Researcher: The target is a DUF86 domain-containing protein from Thermococci: MKKEEIGYRIKLIEKSIQAIRTSFPKTQERFSKMGLAKDGIYKQLEFAIQNLLDALNEISSSLELGAVSYRGIIENLHKEKIIDDELKEKLDFLVQLRDVLVYNYDILNDEIAFKNMEEYLQFLEEGLKFLTSFLEGEG

The starting binder is: MSREDKIKMAKFTLEALKGALANAEKKLEELKKSGASEKEIKEVEQLIEELKKAIKKYTEKLKALQ

Modeller: Every effect here reflects how a prediction rates the interface, so structures and outcomes are computed, not measured.

Researcher: With that binder as the parent sequence, what does p.Met1Arg + p.Glu15Trp do?

Modeller: It ranks far worse, with no reliable placement on the target. In the parent sequence, Met1 rests against target Asp85, Glu86 and Glu89, while Glu15 forms a salt bridge with target Lys115. Tryptophan cannot keep that bridge, though either change could be responsible.

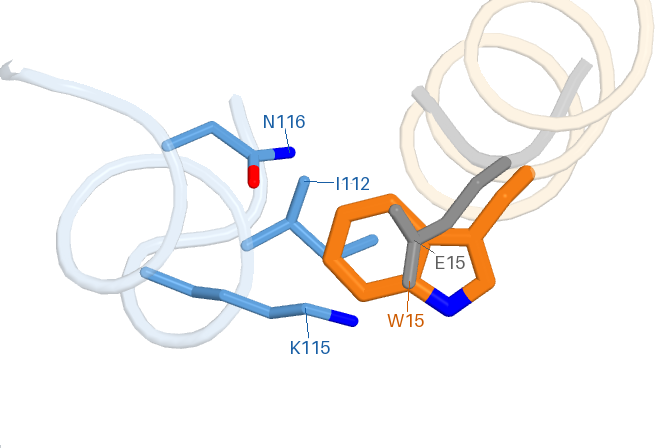
Binder p.Glu15Trp overlaid on the parent pose, with the old side chain gray, the new orange, and target Ile112, Lys115 and Asn116 blue. In every panel, a dashed line is a polar contact in that particular model; the text goes by what most predictions agree on, which may be fewer bonds.

Researcher: And p.Met1Glu + p.Met9Asp?

Modeller: The calculation strongly disfavors it and finds no dependable pose. Met9, in the binder's first helix, normally meets target Glu89, Phe93 and Phe123. Both changes put acids near target acids, probably causing repulsion.

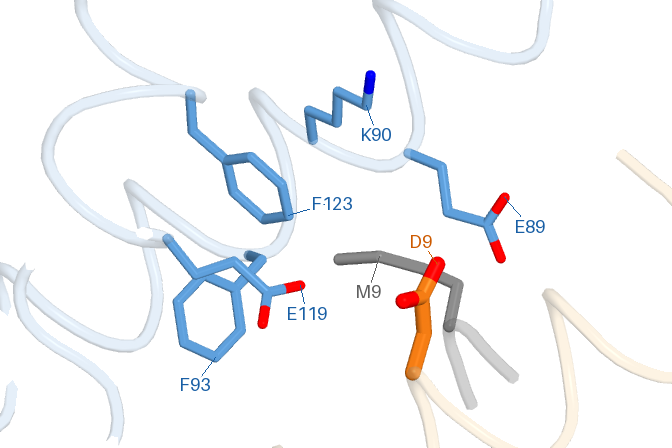
Binder p.Met9Asp beside target Glu89, Phe93 and Phe123.

Researcher: What about p.Met9Leu + p.Ala24Ser?

Modeller: It scores far below the parent sequence. Leucine stays hydrophobic but misses target Phe93. Further along that helix, Ser24 only grazes target Ile107, which alanine lay against. Binder Met1 and Lys27 also lose contacts.

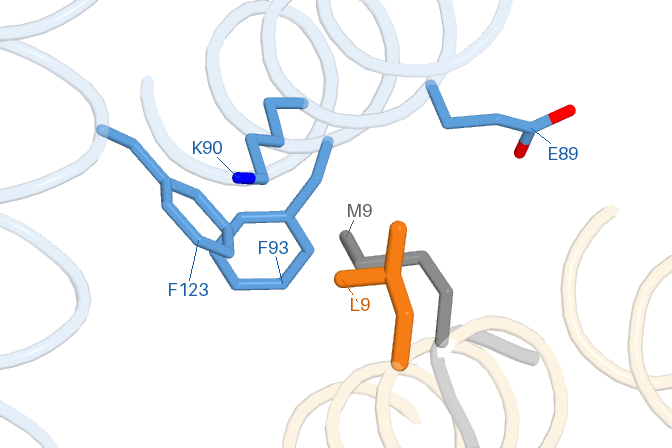
Binder p.Met9Leu beside target Glu89, Phe93 and Phe123.

Researcher: How does p.Phe12Val + p.Glu40Lys fare?

Modeller: It ranks far worse. Shrinking binder Phe12 removes contact with target Phe93, Tyr120 and Phe123. Glu40, in the binder's second helix, hardly reaches the target anyway, so lost aromatic packing is the likelier cause.

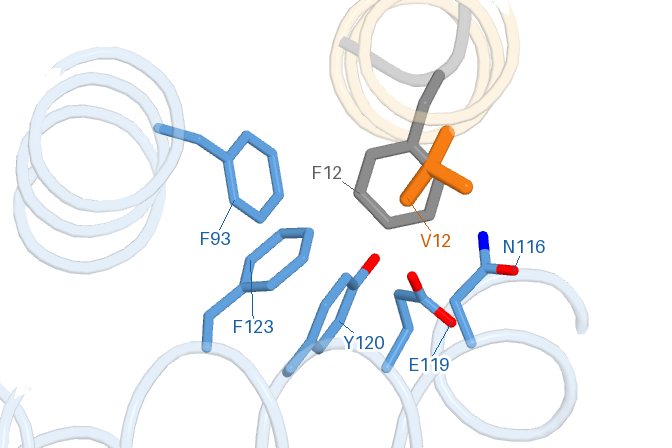
Binder p.Phe12Val beside target Phe93, Tyr120 and Phe123.

Researcher: And p.Met9Val + p.Val44Arg?

Modeller: This mutant is strongly disfavored, and its placement is uncertain. Valine may lack the reach of binder Met9, while arginine brings a long, charged chain where binder Val44 meets target Tyr103.

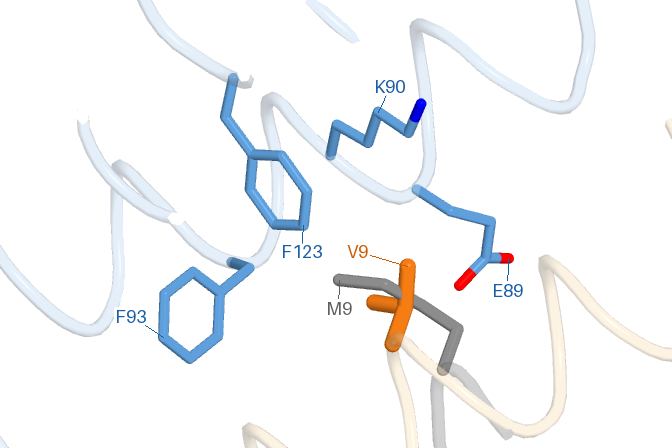
Binder p.Met9Val beside target Glu89, Phe93 and Phe123.

Researcher: What happens with p.Met9Lys + p.Leu47Val?

Modeller: It is predicted to bind far more weakly, without a trustworthy pose. Plausibly, lysine's charge suits the target's phenylalanines poorly, and shortening binder Leu47 withdraws it from target Tyr103 and Ile107.

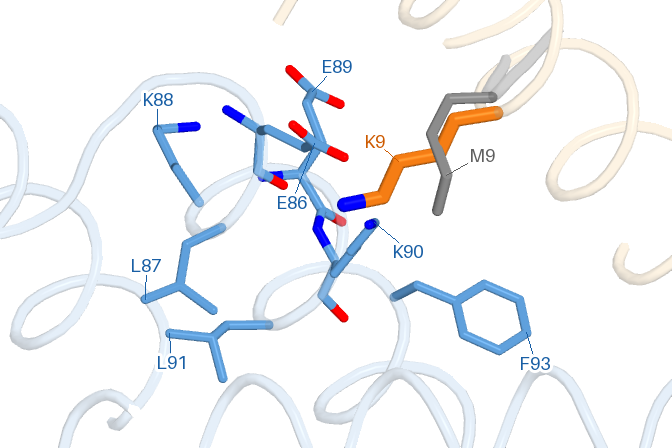
Binder p.Met9Lys overlaid on the parent pose, near target Glu89, Lys90 and Phe93.

Researcher: And p.Thr13Val + p.Leu47Met?

Modeller: It ranks better and becomes the parent sequence. Val13 keeps threonine's contact with target Phe93, swapping a hydroxyl for a methyl. Flexible Met47 keeps target Tyr103 and trades Ile107 for Val100. Either could improve the nonpolar fit.

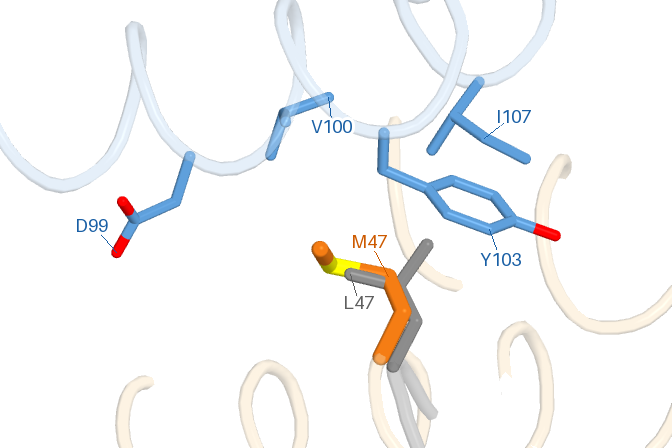
Binder p.Leu47Met beside target Val100, Tyr103 and Ile107.

Researcher: What does p.Lys61Asn do?

Modeller: It scores below the new parent sequence. Lys61, late in the binder's second helix, forms a salt bridge with target Glu89. Shorter, neutral asparagine makes no lasting contact, suggesting that the bridge matters.

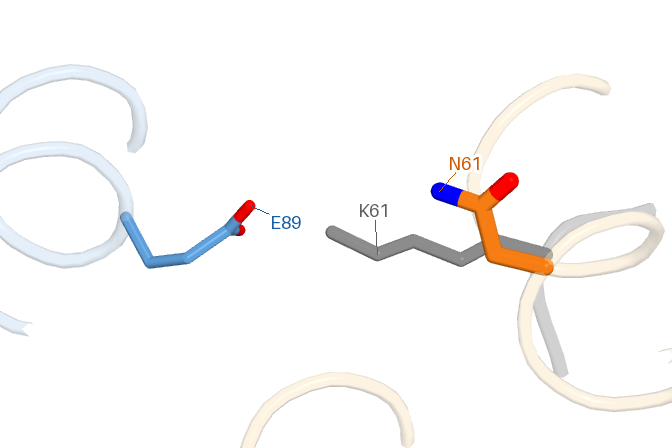
Binder p.Lys61Asn beside target Glu89.

Researcher: How about p.Ala20Ser + p.Val44Ala?

Modeller: The calculation favors it, and both changes carry forward. Ala20 only skims target Ile107, whereas serine's hydroxyl hydrogen-bonds to that residue's backbone. Ala44 largely lets go of target Tyr103, while binder Met47 gains target Ile107. Neither change can be credited alone.

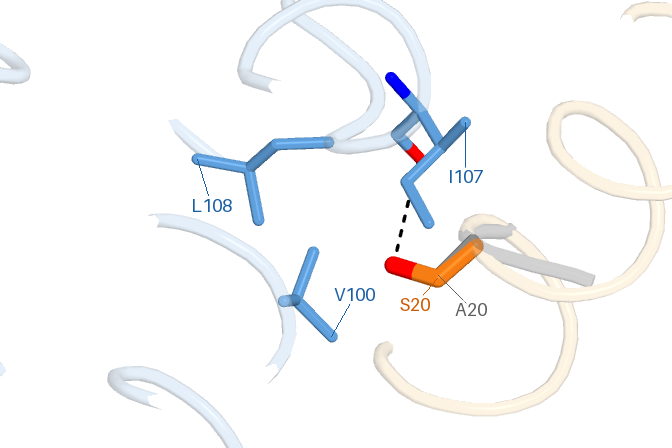
Binder p.Ala20Ser beside target Val100, Ile107 and Leu108.

Researcher: And p.Phe12Leu + p.Leu51Arg?

Modeller: It ranks far worse, with no convincing placement. The binder loses its Phe12 ring, and arginine adds charge where Leu51 brushes target Gln96, Val100 and Ile107. Both could disturb largely nonpolar packing.

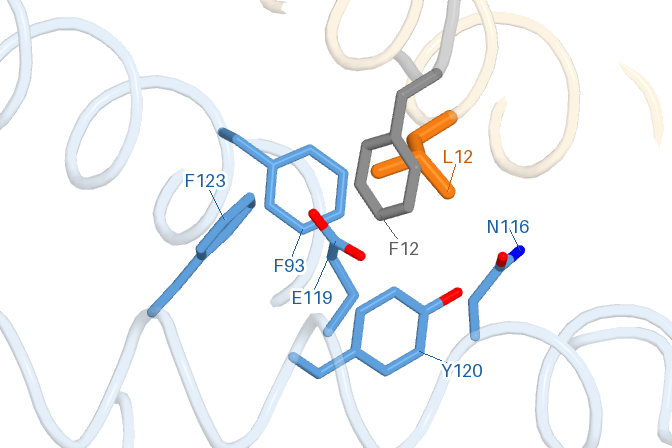
Binder p.Phe12Leu beside target Phe93, Tyr120 and Phe123.

Researcher: What about p.Met1Gln + p.Glu15Gln?

Modeller: It ranks about level, so the parent sequence stays. Gln1, at the binder's tip, touches target Glu86 as methionine does. Gln15 gives up the salt bridge to target Lys115, which therefore seems dispensable.

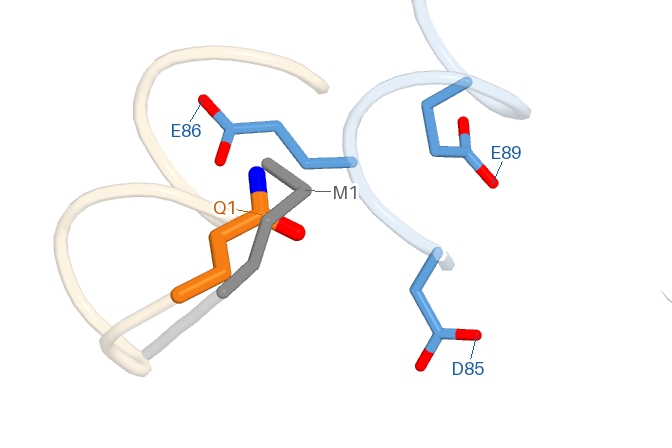
Binder p.Met1Gln beside target Asp85, Glu86 and Glu89.

Researcher: And p.Val13Glu + p.Asn23Ser?

Modeller: Predicted binding is weaker. Glu13 still meets target Phe93 but brings negative charge near target Glu89. Ser23 touches target Ile107 without asparagine's hydrogen bond to its backbone. Both may contribute.

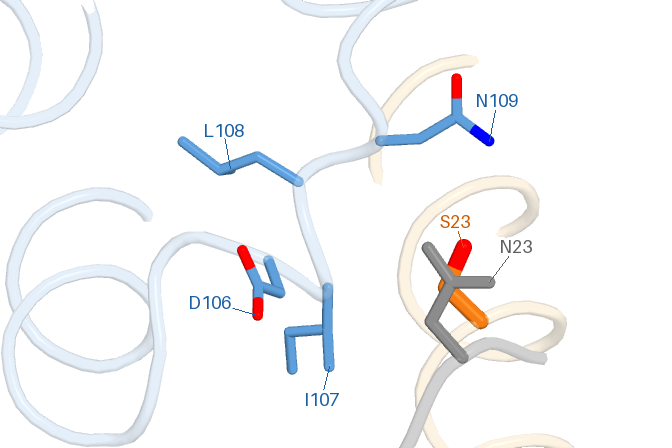
Binder p.Asn23Ser beside target Ile107 and Leu108.

Researcher: How does p.Glu15Asp + p.Ala16Arg do?

Modeller: It scores far below the parent sequence, and its pose is unresolved. Binder Ala16 sits against target Phe93, where arginine's charge may be hard to bury. That seems likelier to matter than shortening binder Glu15.

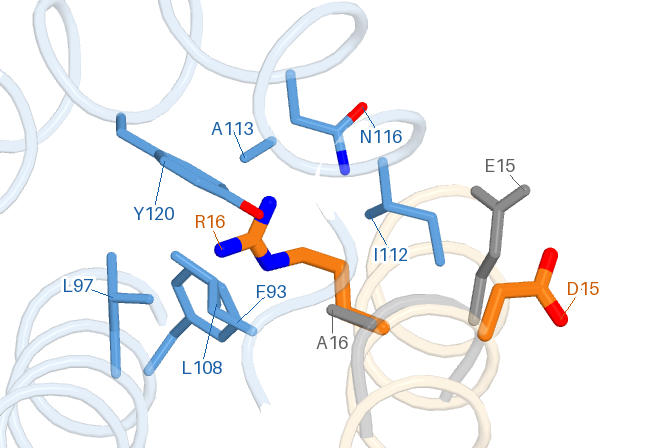
Binder p.Glu15Asp + p.Ala16Arg overlaid on the parent pose, near target Phe93, Leu97 and Ile112.

Researcher: And p.Ala16Phe?

Modeller: It is predicted to bind more tightly and becomes the parent sequence. Alanine reaches only target Phe93, but the ring adds target Gln96, Leu97, Val100 and Leu108, apparently filling a hydrophobic hollow. Hydrogen bonds also appear from binder Glu15 to target Asn116, and from binder Asn23 to target Leu108's backbone.

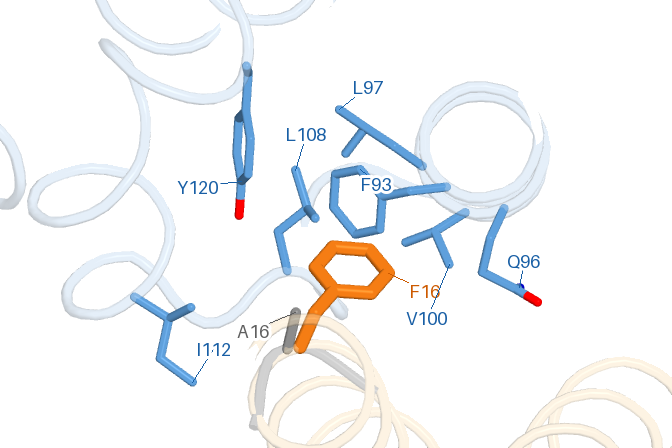
Binder p.Ala16Phe beside target Phe93, Leu97, Val100 and Leu108.

Researcher: What does p.Phe16Tyr + p.Asn23Phe do?

Modeller: The calculation strongly disfavors it. Tyr16 adds a hydroxyl and loses target Val100 and Leu108. Phe23 lies along the target's Ile107 to Asn109 but cannot make asparagine's hydrogen bonds. Binder Met47 also loses packing, so the blame is hard to assign.

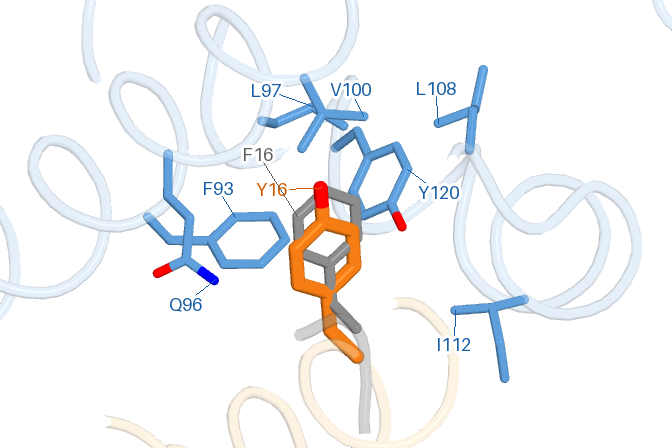
Binder p.Phe16Tyr beside target Phe93, Val100 and Leu108.

Researcher: And p.Val13Gln + p.Ser20Glu?

Modeller: It ranks worse. Gln13 trades packing against target Phe93 for a hydrogen bond to target Gln96. Ser20 makes only glancing contact in this parent sequence, whereas Glu20 presses against target Val100. Lost nonpolar contact and charge beside valine may outweigh the gains.

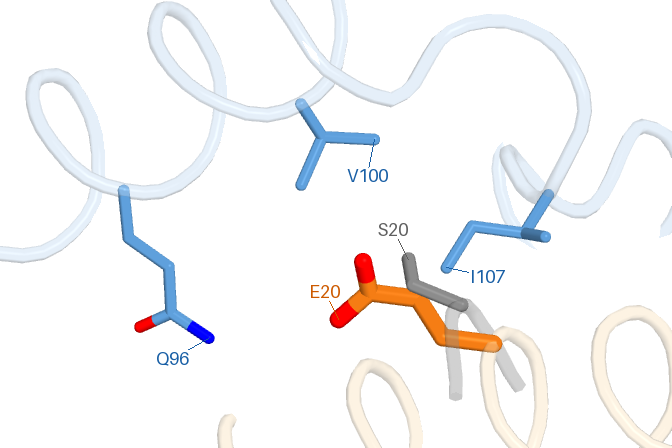
Binder p.Ser20Glu beside target Gln96, Val100 and Ile107.

Researcher: How about p.Met1Asn + p.Phe16Met?

Modeller: This mutant scores below the parent sequence. Met16 keeps most of the ring's partners but misses target Val100, as binder Met47 now does. Asn1 loses target Glu89 and scarcely reaches Glu86. Looser packing at either site could explain it.

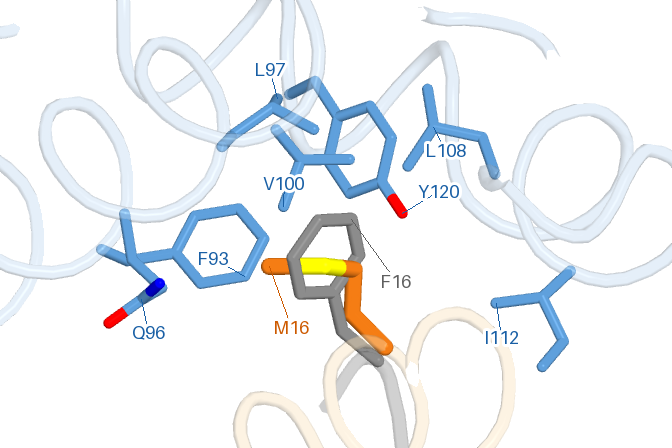
Binder p.Phe16Met beside target Phe93, Leu97 and Val100.

Researcher: And p.Phe16His?

Modeller: It is disfavored by the calculation. The smaller, polar ring keeps target Phe93 and hydrogen-bonds to target Tyr120, but leaves Gln96, Leu97, Val100 and Leu108. The bond apparently cannot repay that lost packing.

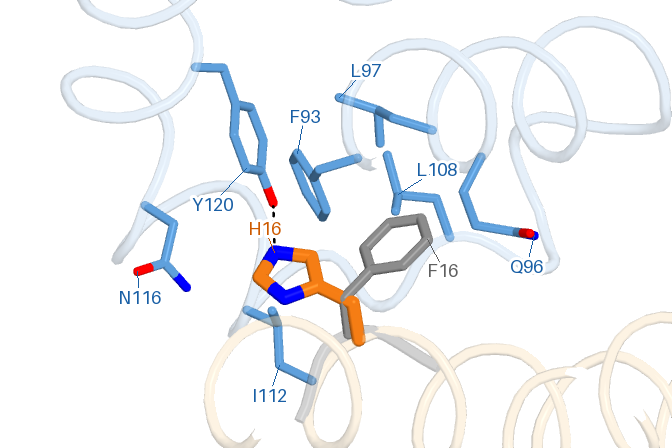
Binder p.Phe16His beside target Phe93, Asn116 and Tyr120.

Researcher: What about p.Phe16Trp?

Modeller: It ranks far worse. Tryptophan keeps phenylalanine's partners and hydrogen-bonds to target Tyr120, so its own contacts do not explain the drop. Binder Met1 and Glu15 lose contacts, perhaps because the larger ring displaces the helix.

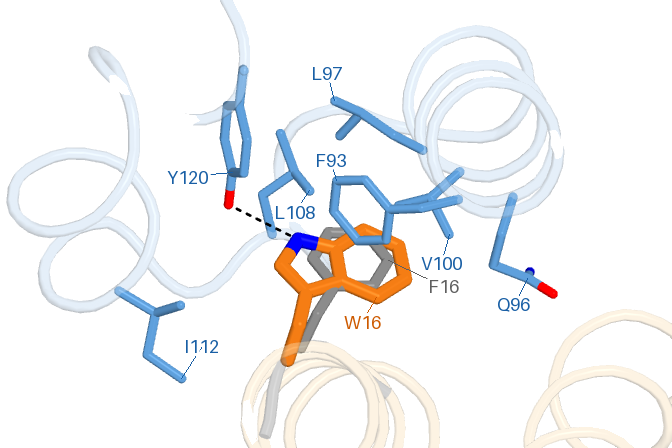
Binder p.Phe16Trp beside target Phe93, Leu97 and Tyr120.

Researcher: Which design ranks best overall?

Modeller: The one carrying p.Thr13Val + p.Ala16Phe + p.Ala20Ser + p.Val44Ala + p.Leu47Met. It scores far above the start, with a confidently predicted interface: MSREDKIKMAKFVLEFLKGSLANAEKKLEELKKSGASEKEIKEAEQMIEELKKAIKKYTEKLKALQ

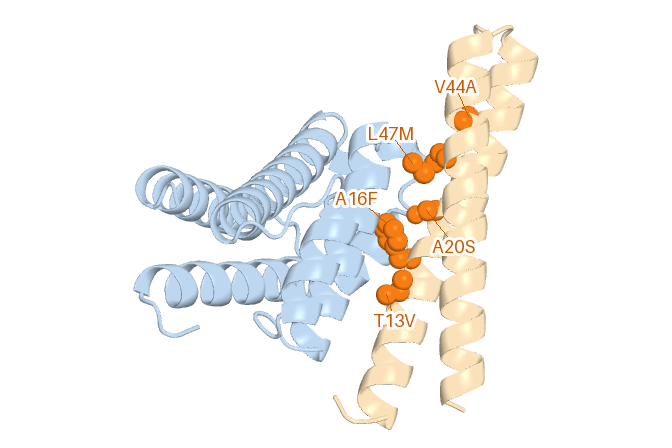
The final complex, with the target pale blue, the binder pale orange and changed side chains as orange spheres.

Researcher: What does this target want from a binder?

Modeller: The predictions favor a hydrophobic face on the binder's first helix. Phe12 meets target Phe93, Tyr120 and Phe123, and Phe16 reaches target Leu97, Val100 and Leu108, supported by long, unbranched Met9 and small, nonpolar Val13. From the second helix, Met47 covers target Val100, Tyr103 and Ile107. At the edges, they favor binder Asn23 hydrogen-bonding to the target backbone and binder Lys61 pairing with target Glu89, while positions 1 and 15 tolerate glutamine.

Only positions 16 and 61 are changed in isolation, so the other preferences are less certain. The predictions argue against adding charge to the hydrophobic face, shrinking Phe12, replacing Met9, or giving position 16 a ring larger or more polar than phenylalanine's.